# Shaping a minibinder against a CHRD domain-containing protein

The starting design was a three-helix minibinder of 68 residues. Its target was a CHRD domain-containing protein from Hypocreomycetidae, possibly a single domain of it.

Target sequence: MKASILAVAAFAASVIATPVHKDKNPKSPFVFTSTYSIVATPDQVVNPQNQFTGGLAGAIGYYNFGINSYENTICYNITLVGFQGEYQSGADTATHIHEAPRGQSGPPRIALPNPDPVDQSAIRRSIGCLTGPFMTGIETNGIDTGTSFHVSQIEAGPMGFFADVHSSLAVPGAVRGQFGRKNR

Starting design: MSEEQREFYKEILRQMLRFELKLVKKGRLSEEQLKVKLKPIGKNAKSVGLTQEEFLEVFEEVYKEVLE

Predicted complex (target, then binder):
């Protein structure tokens, strides 16, 4: 394990050493094909029977995404305020993008890192990027629900996707927000 | 890049690596799958100007944090 992991680290470092195609002065290291700004609220949460649950009163989530569909990459900047309880989900994390129209439940397609507390405040943040192949840790018919998901599917129909986070105090979800039309 | 911006990107890199290494710890990500995930992470780090040495230092730091 330890020797193998160091070999993996050396491999990753060698990828960094590879020359970048003549981009010696990048003005934007992340080129997005689309971006989305989502306000996730408790009143948008539904359970598996598509019934509104009321979520976690007092919580709100600000989800900002940038997608590069040529690279199958999604970058996230998530601010979560007023979250209570523990992160709880059967998936690999409790912060997800799901596939379903507004008012309906559906499978997770991406499991995102859970927002961490900022100092001792009630504010939590998660910032980074994920590149497919994606995994969620939830299986349907023995297949991970993130398998074969590509971020271009969000671009093709953003209103069919939502972002959320799950709490031990609101297991169907604490807050939820639907993707809308992509930003210009 | 300012030293402040460099430290900010290193913190983002730590989060991305921590996420993948936690999946390795859980048995959800094999060593071969980790290599696949590290390629775009390394490319991202390079695009923001981090050196190979800086990437390796951060990786070893997070590896110890998560797996040791």

Every structure here was modelled, and every gain, loss or tie is a computed estimate, not a measurement.

The binder's helix 1 lay along the target strand from S126 to L130 and reached the loop bearing D92. Helices 2 and 3 rested against the target's largely nonpolar N-terminal helix, and helix 2 also met the target loop holding P29 and F30. Each step altered the binder and was compared with the baseline, the best design up to then.

## The target's D92 loop and N-terminal helix

Step 1 changed L to I at position 23, in helix 1, where the leucine packed against target D92. The variant was predicted to bind worse and was dropped. I23 only grazed target D92 and M135. Isoleucine branches closer to the backbone, which probably cost it the reach this spot needed.

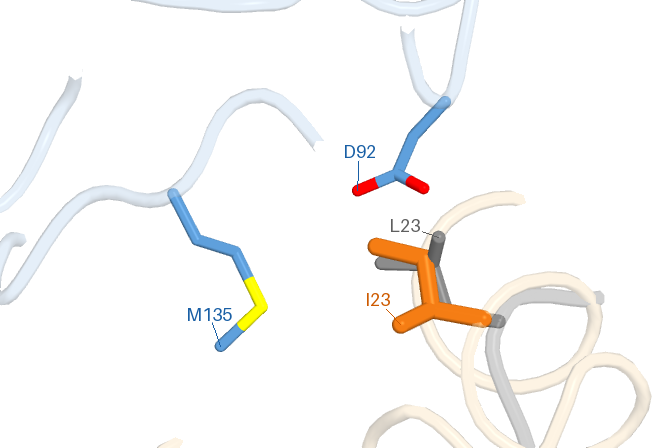
L23I beside target D92 and M135, with the old side chain in gray, the new one in orange and target residues in blue. The close-ups each come from a single predicted structure, whose polar contacts are dashed; the text counts only contacts that most of the models share.

Step 2 changed K to L at position 35 and G to A at position 42, both in helix 2. The lysine had rested on target V8 and F11, while the glycine scarcely met target I16. Predicted affinity improved greatly, and the pair entered the baseline. L35 kept both contacts and added target A12, and A42 packed on I16. Leucine suits a greasy surface, and alanine adds a methyl group while steadying a helix, but their shares of the gain could not be separated.

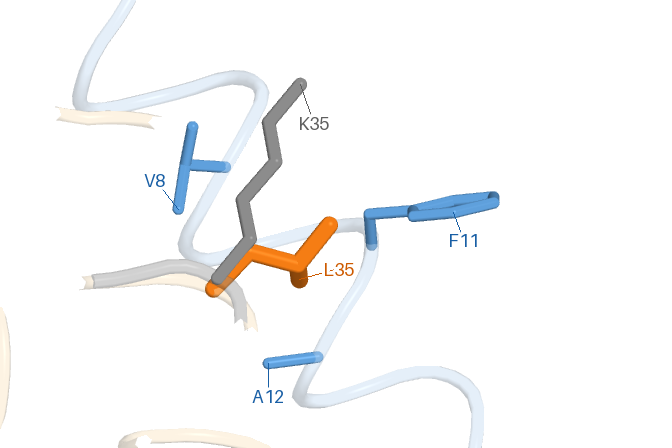
K35L with target V8, F11 and A12.

Step 3 changed P to V at position 40, in helix 2, and Y to H at position 63, in helix 3. The proline touched target T131; the tyrosine packed on target M1 and I5 and hydrogen-bonded to the K2 backbone. On this prediction, the pair would make binding far weaker, so the baseline stood. V40 still touched T131, whereas H63 met target I5 and L6 but lost M1 and the hydrogen bond. Either the shorter ring or a reshaped helix 2 could have been responsible.

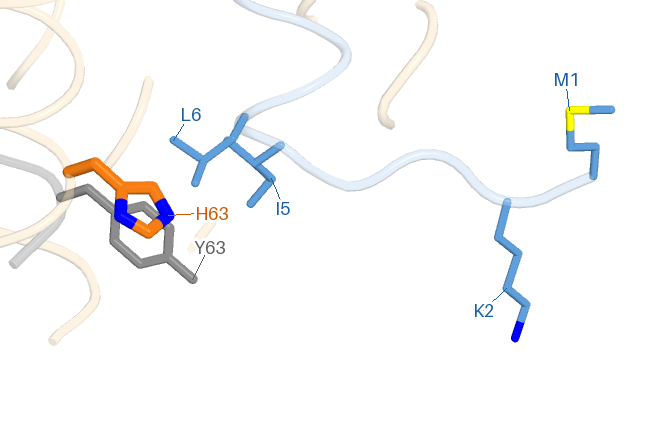
Y63H with target M1, K2, I5 and L6.

## The patch around target P113 and L130

Step 4 changed F to H at position 19, in helix 1, where the phenylalanine lay against target T93, P113 and L130. This variant was expected to bind much worse and was set aside. H19 retained only L130, and binder M16 lost target G128. A smaller, polar ring apparently covered this mostly nonpolar patch poorly.

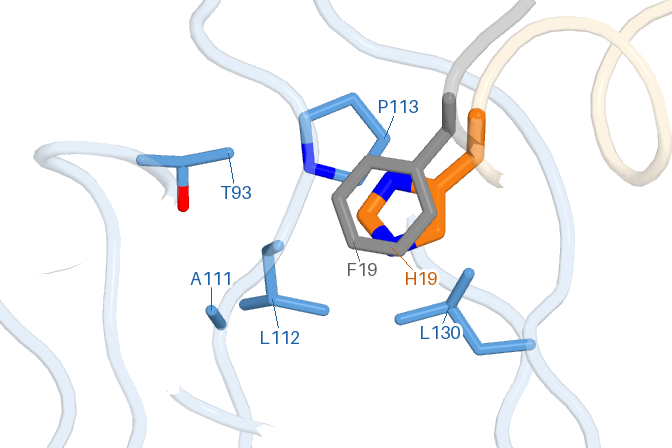
F19H with target T93, A111, L112, P113 and L130.

Step 5 changed F to D at position 19 and Y to W at position 63, replacing the rings that sat on the same patch and on target M1 and I5. Computed affinity worsened sharply, and neither substitution was kept. The variant could not be placed reliably, so its contacts were unknown. Burying a charged aspartate would be costly, though the bulkier tryptophan may also have contributed.

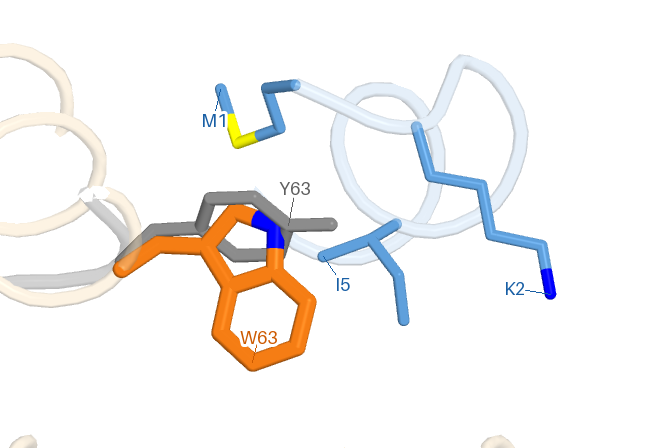
Y63W laid onto the earlier design's pose, with target M1, K2 and I5.

Step 6 changed F to M at position 19, again removing the ring from target T93, P113 and L130. The prediction was for far weaker binding, and F19 stayed. No trustworthy pose emerged here either. Since methionine is nonpolar too, the three variants together suggested that the patch favored a broad, rigid, nonpolar ring.

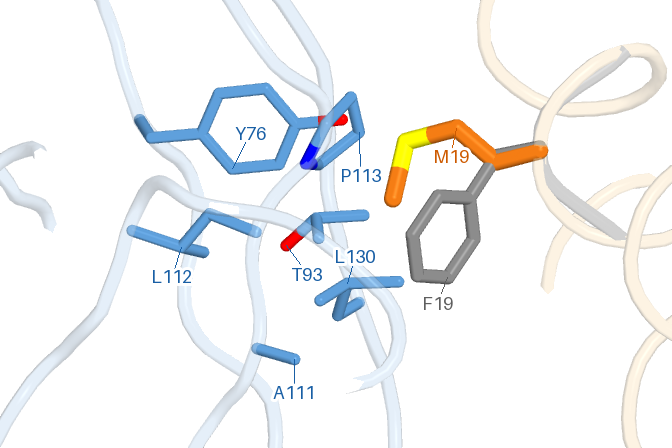
F19M laid onto the earlier design's pose, with target Y76, T93, A111, L112, P113 and L130.

## Target F30 and the ends of the target helix

Step 7 changed V to A at position 48, in helix 2, where the valine touched target F30. The variant was predicted to bind about as well, and the baseline was unchanged. A48 made no lasting target contact, implying that the valine's had been worth little.

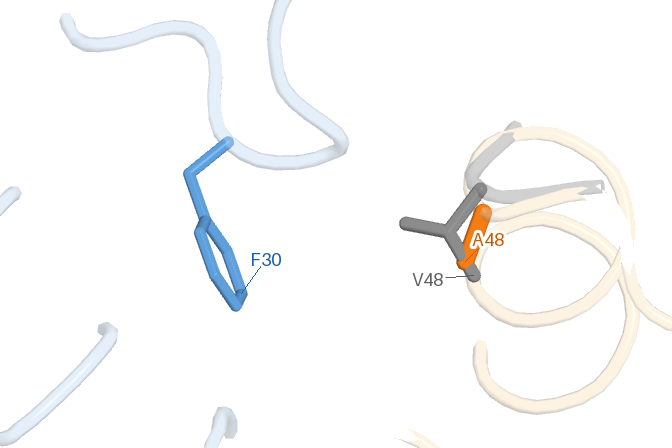
V48A beside target F30.

Step 8 changed Q to W at position 52, in helix 3, where the glutamine lay on target A13 and I16. Modelled affinity fell steeply, so Q52 remained. W52 found no stable contact, and binder L35 lost target A12. The large indole probably did not fit where the helices ran close together.

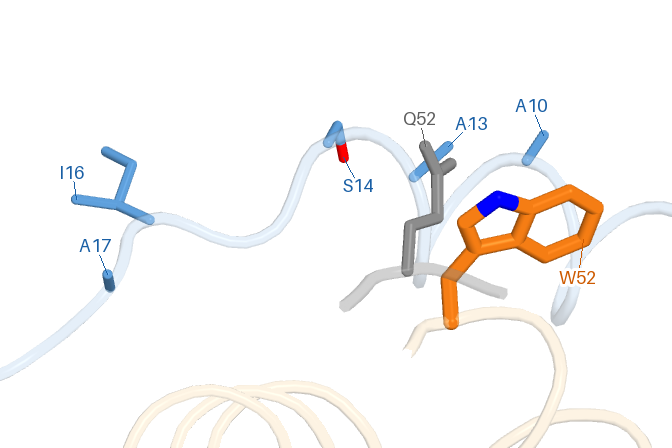
Q52W with target A10, A13, S14, I16 and A17.

Step 9 changed E to I at position 68, the binder's last residue, which hydrogen-bonded to the backbone of target M1. On this prediction, binding would be about the same, and the substitution was not adopted. I68 had no persistent partner. A hydrogen bond between two chain ends, both likely mobile, seemed to add little.

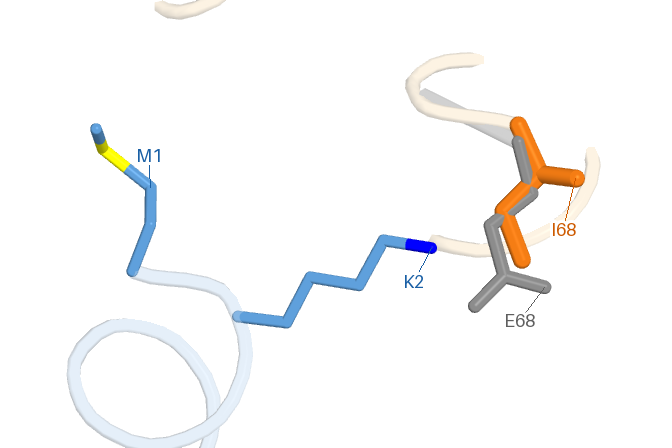
E68I near target M1 and K2.

## Helix 2 and its neighbors

Step 10 changed N to F at position 44, in helix 2, where the asparagine only brushed target F30 and C129. The variant was predicted to bind better and became the baseline. F44 packed on target P29 and F30, while binder F19 gained target A111 and L112. Aromatic rings pair well with proline and with each other, so F44 likely claimed underused nonpolar surface.

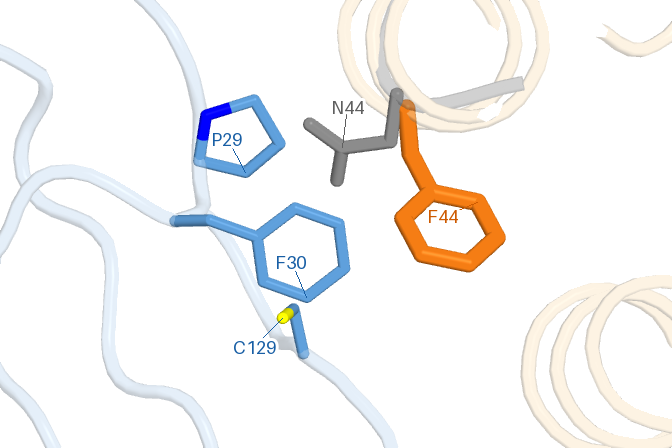
N44F with target P29, F30 and C129.

Step 11 changed P to H at position 40 and F to Y at position 55, in helix 3. The proline touched target T131, and the phenylalanine target A13 and I16. Predicted affinity worsened, and both were discarded. H40 kept T131 and added a hydrogen bond to target E71, while Y55 kept its predecessor's partners. These contacts did not explain the decline, though a hydroxyl in nonpolar surroundings or the loss of the proline might have mattered.

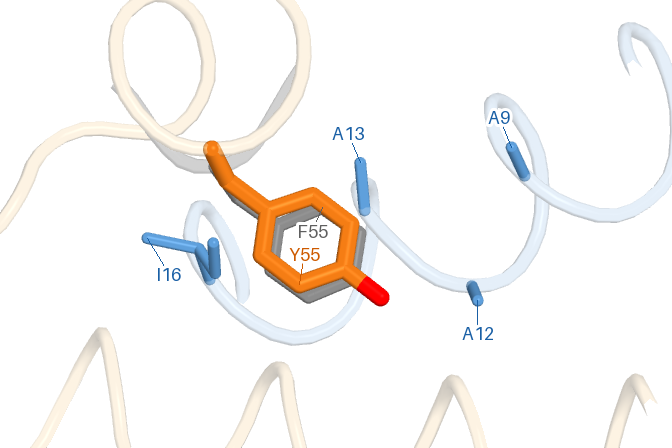
F55Y with target A9, A12, A13 and I16.

Step 12 changed F to H at position 44 and K to V at position 46, both in helix 2. F44 covered target P29 and F30; K46 lay along target I16 and hydrogen-bonded to the T18 backbone. The pair was expected to weaken binding greatly and was not retained. H44 lost P29, and V46, lacking an amine, kept only I16. Both losses were plausible causes.

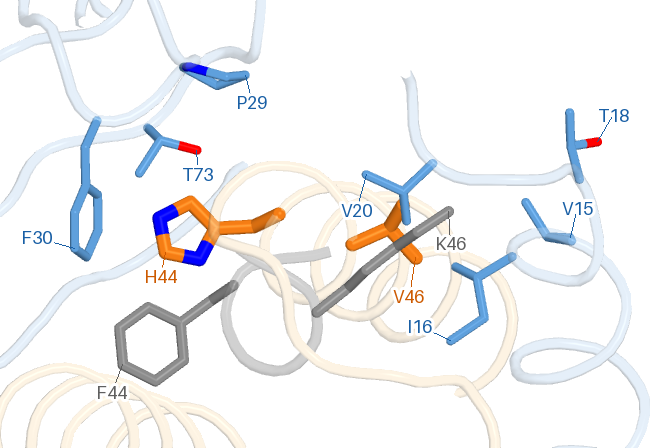
K46V and F44H with target V15, I16, T18, V20, P29, F30 and T73.

Step 13 changed I to T at position 12, in helix 1, and A to E at position 42. These residues packed on target I127 and I16, respectively. The variant was predicted to bind far worse, leaving the baseline in place. Its pose was too uncertain to read. Each substitution put a polar group against a target isoleucine, so either could have done the damage.

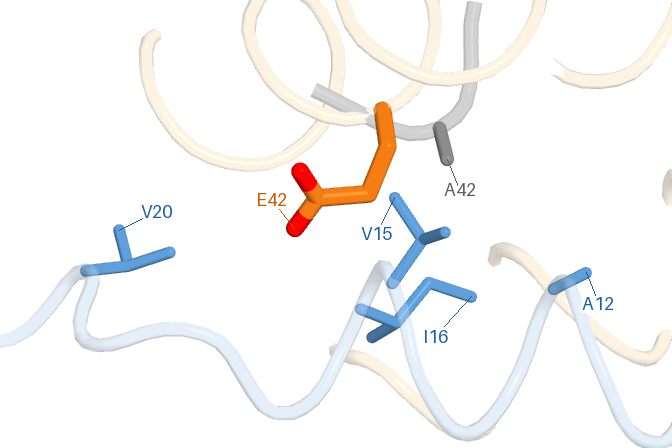
A42E with target A12, V15, I16 and V20.

Step 14 changed S to R at position 47 and V to A at position 48, both in helix 2. The serine made only glancing contact with target S28, P29 and F30, and the valine touched F30. Computed affinity improved, and both joined the baseline. R47 packed on target P29 and V31 and formed a salt bridge with target E71, while A48 met P29. Arginine, with its long stem and charged tip, was the likelier source of the gain, although V48A alone had been neutral only on an earlier baseline.

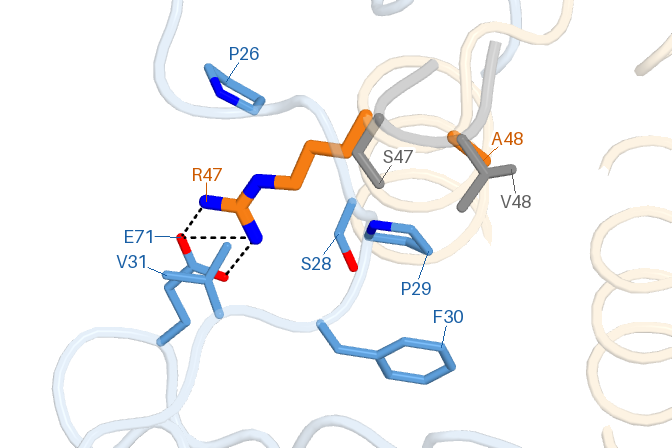
S47R and V48A with target P26, S28, P29, F30, V31 and E71.

## Along the face of the target helix

Step 15 changed E to D at position 20, in helix 1, and L to F at position 56, in helix 3. The glutamate hardly reached target L130, and the leucine sat on target A9 and A13. On this prediction, the pair would make little difference to binding, and it was not carried forward. D20 just skimmed target T131, while F56 lay on target L6, A9 and A10. The ring seemingly traded one nonpolar contact for another.

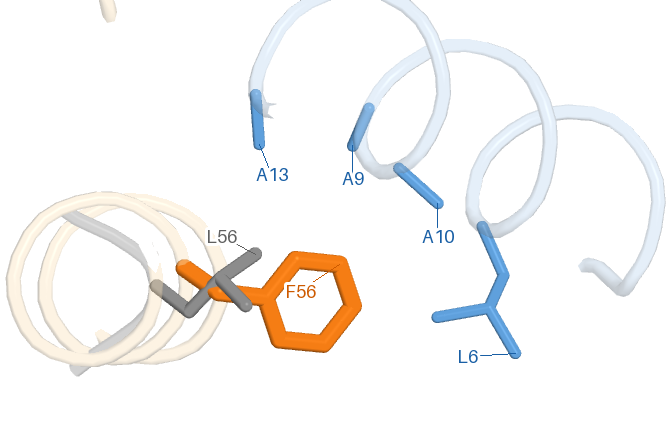
L56F with target L6, A9, A10 and A13.

Step 16 changed L to I at position 35, where the leucine touched target V8, F11 and A12. The variant was predicted to bind about equally, so L35 stayed. I35 held V8 and F11 but not A12, suggesting that nonpolar character mattered more here than exact shape.

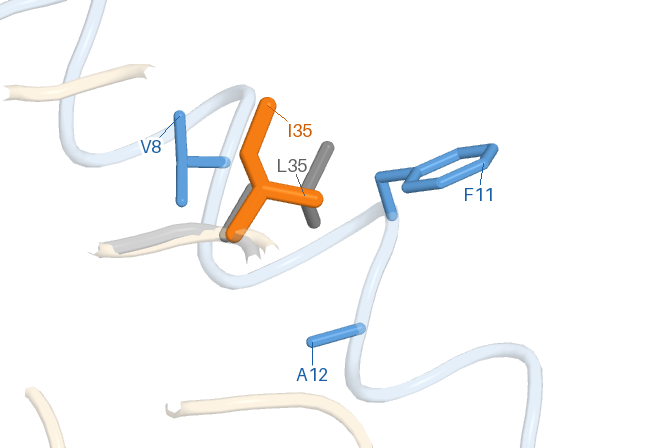
L35I with target V8, F11 and A12.

## What this target wants

The best design came from step 14 and carried K35L, G42A, N44F, S47R and V48A. It had a confidently modelled interface and was predicted to bind far better than the start.

Final design: MSEEQREFYKEILRQMLRFELKLVKKGRLSEEQLLVKLKPIAKFAKRAGLTQEEFLEVFEEVYKEVLE

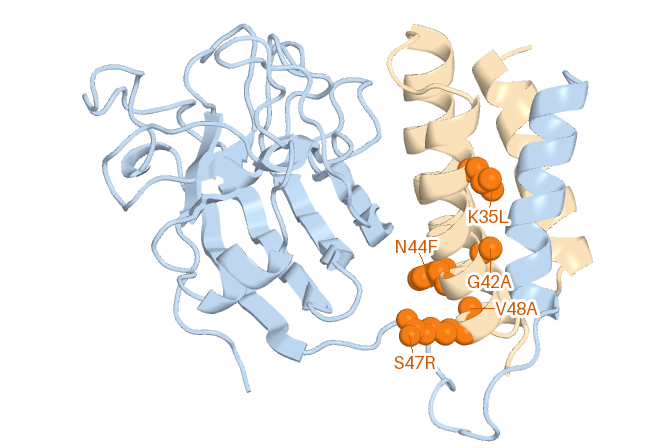
The whole final complex, with the target in pale blue, the binder in pale orange and side chains that differ from the start as orange spheres.

The predictions favored phenylalanine at binder position 19, against target P113 and L130, and at position 44, against target P29 and F30. They preferred leucine to isoleucine at position 23. Facing the target helix, they favored leucine or isoleucine at 35 together with a small alanine at 42. At 47 they favored a long, positive side chain reaching target E71, tested only alongside A48. Binder I12, P40, K46, F55 and Y63 appeared worth keeping, though each was replaced only as part of a pair. Positions 48 and 68, and probably 20 and 56, tolerated the changes tried.

The predictions argued against giving up F19, putting tryptophan at position 52, and placing polar or charged groups on the target's nonpolar patches. They most favored variants that built out small, barely engaged side chains in helix 2 while leaving established packing intact.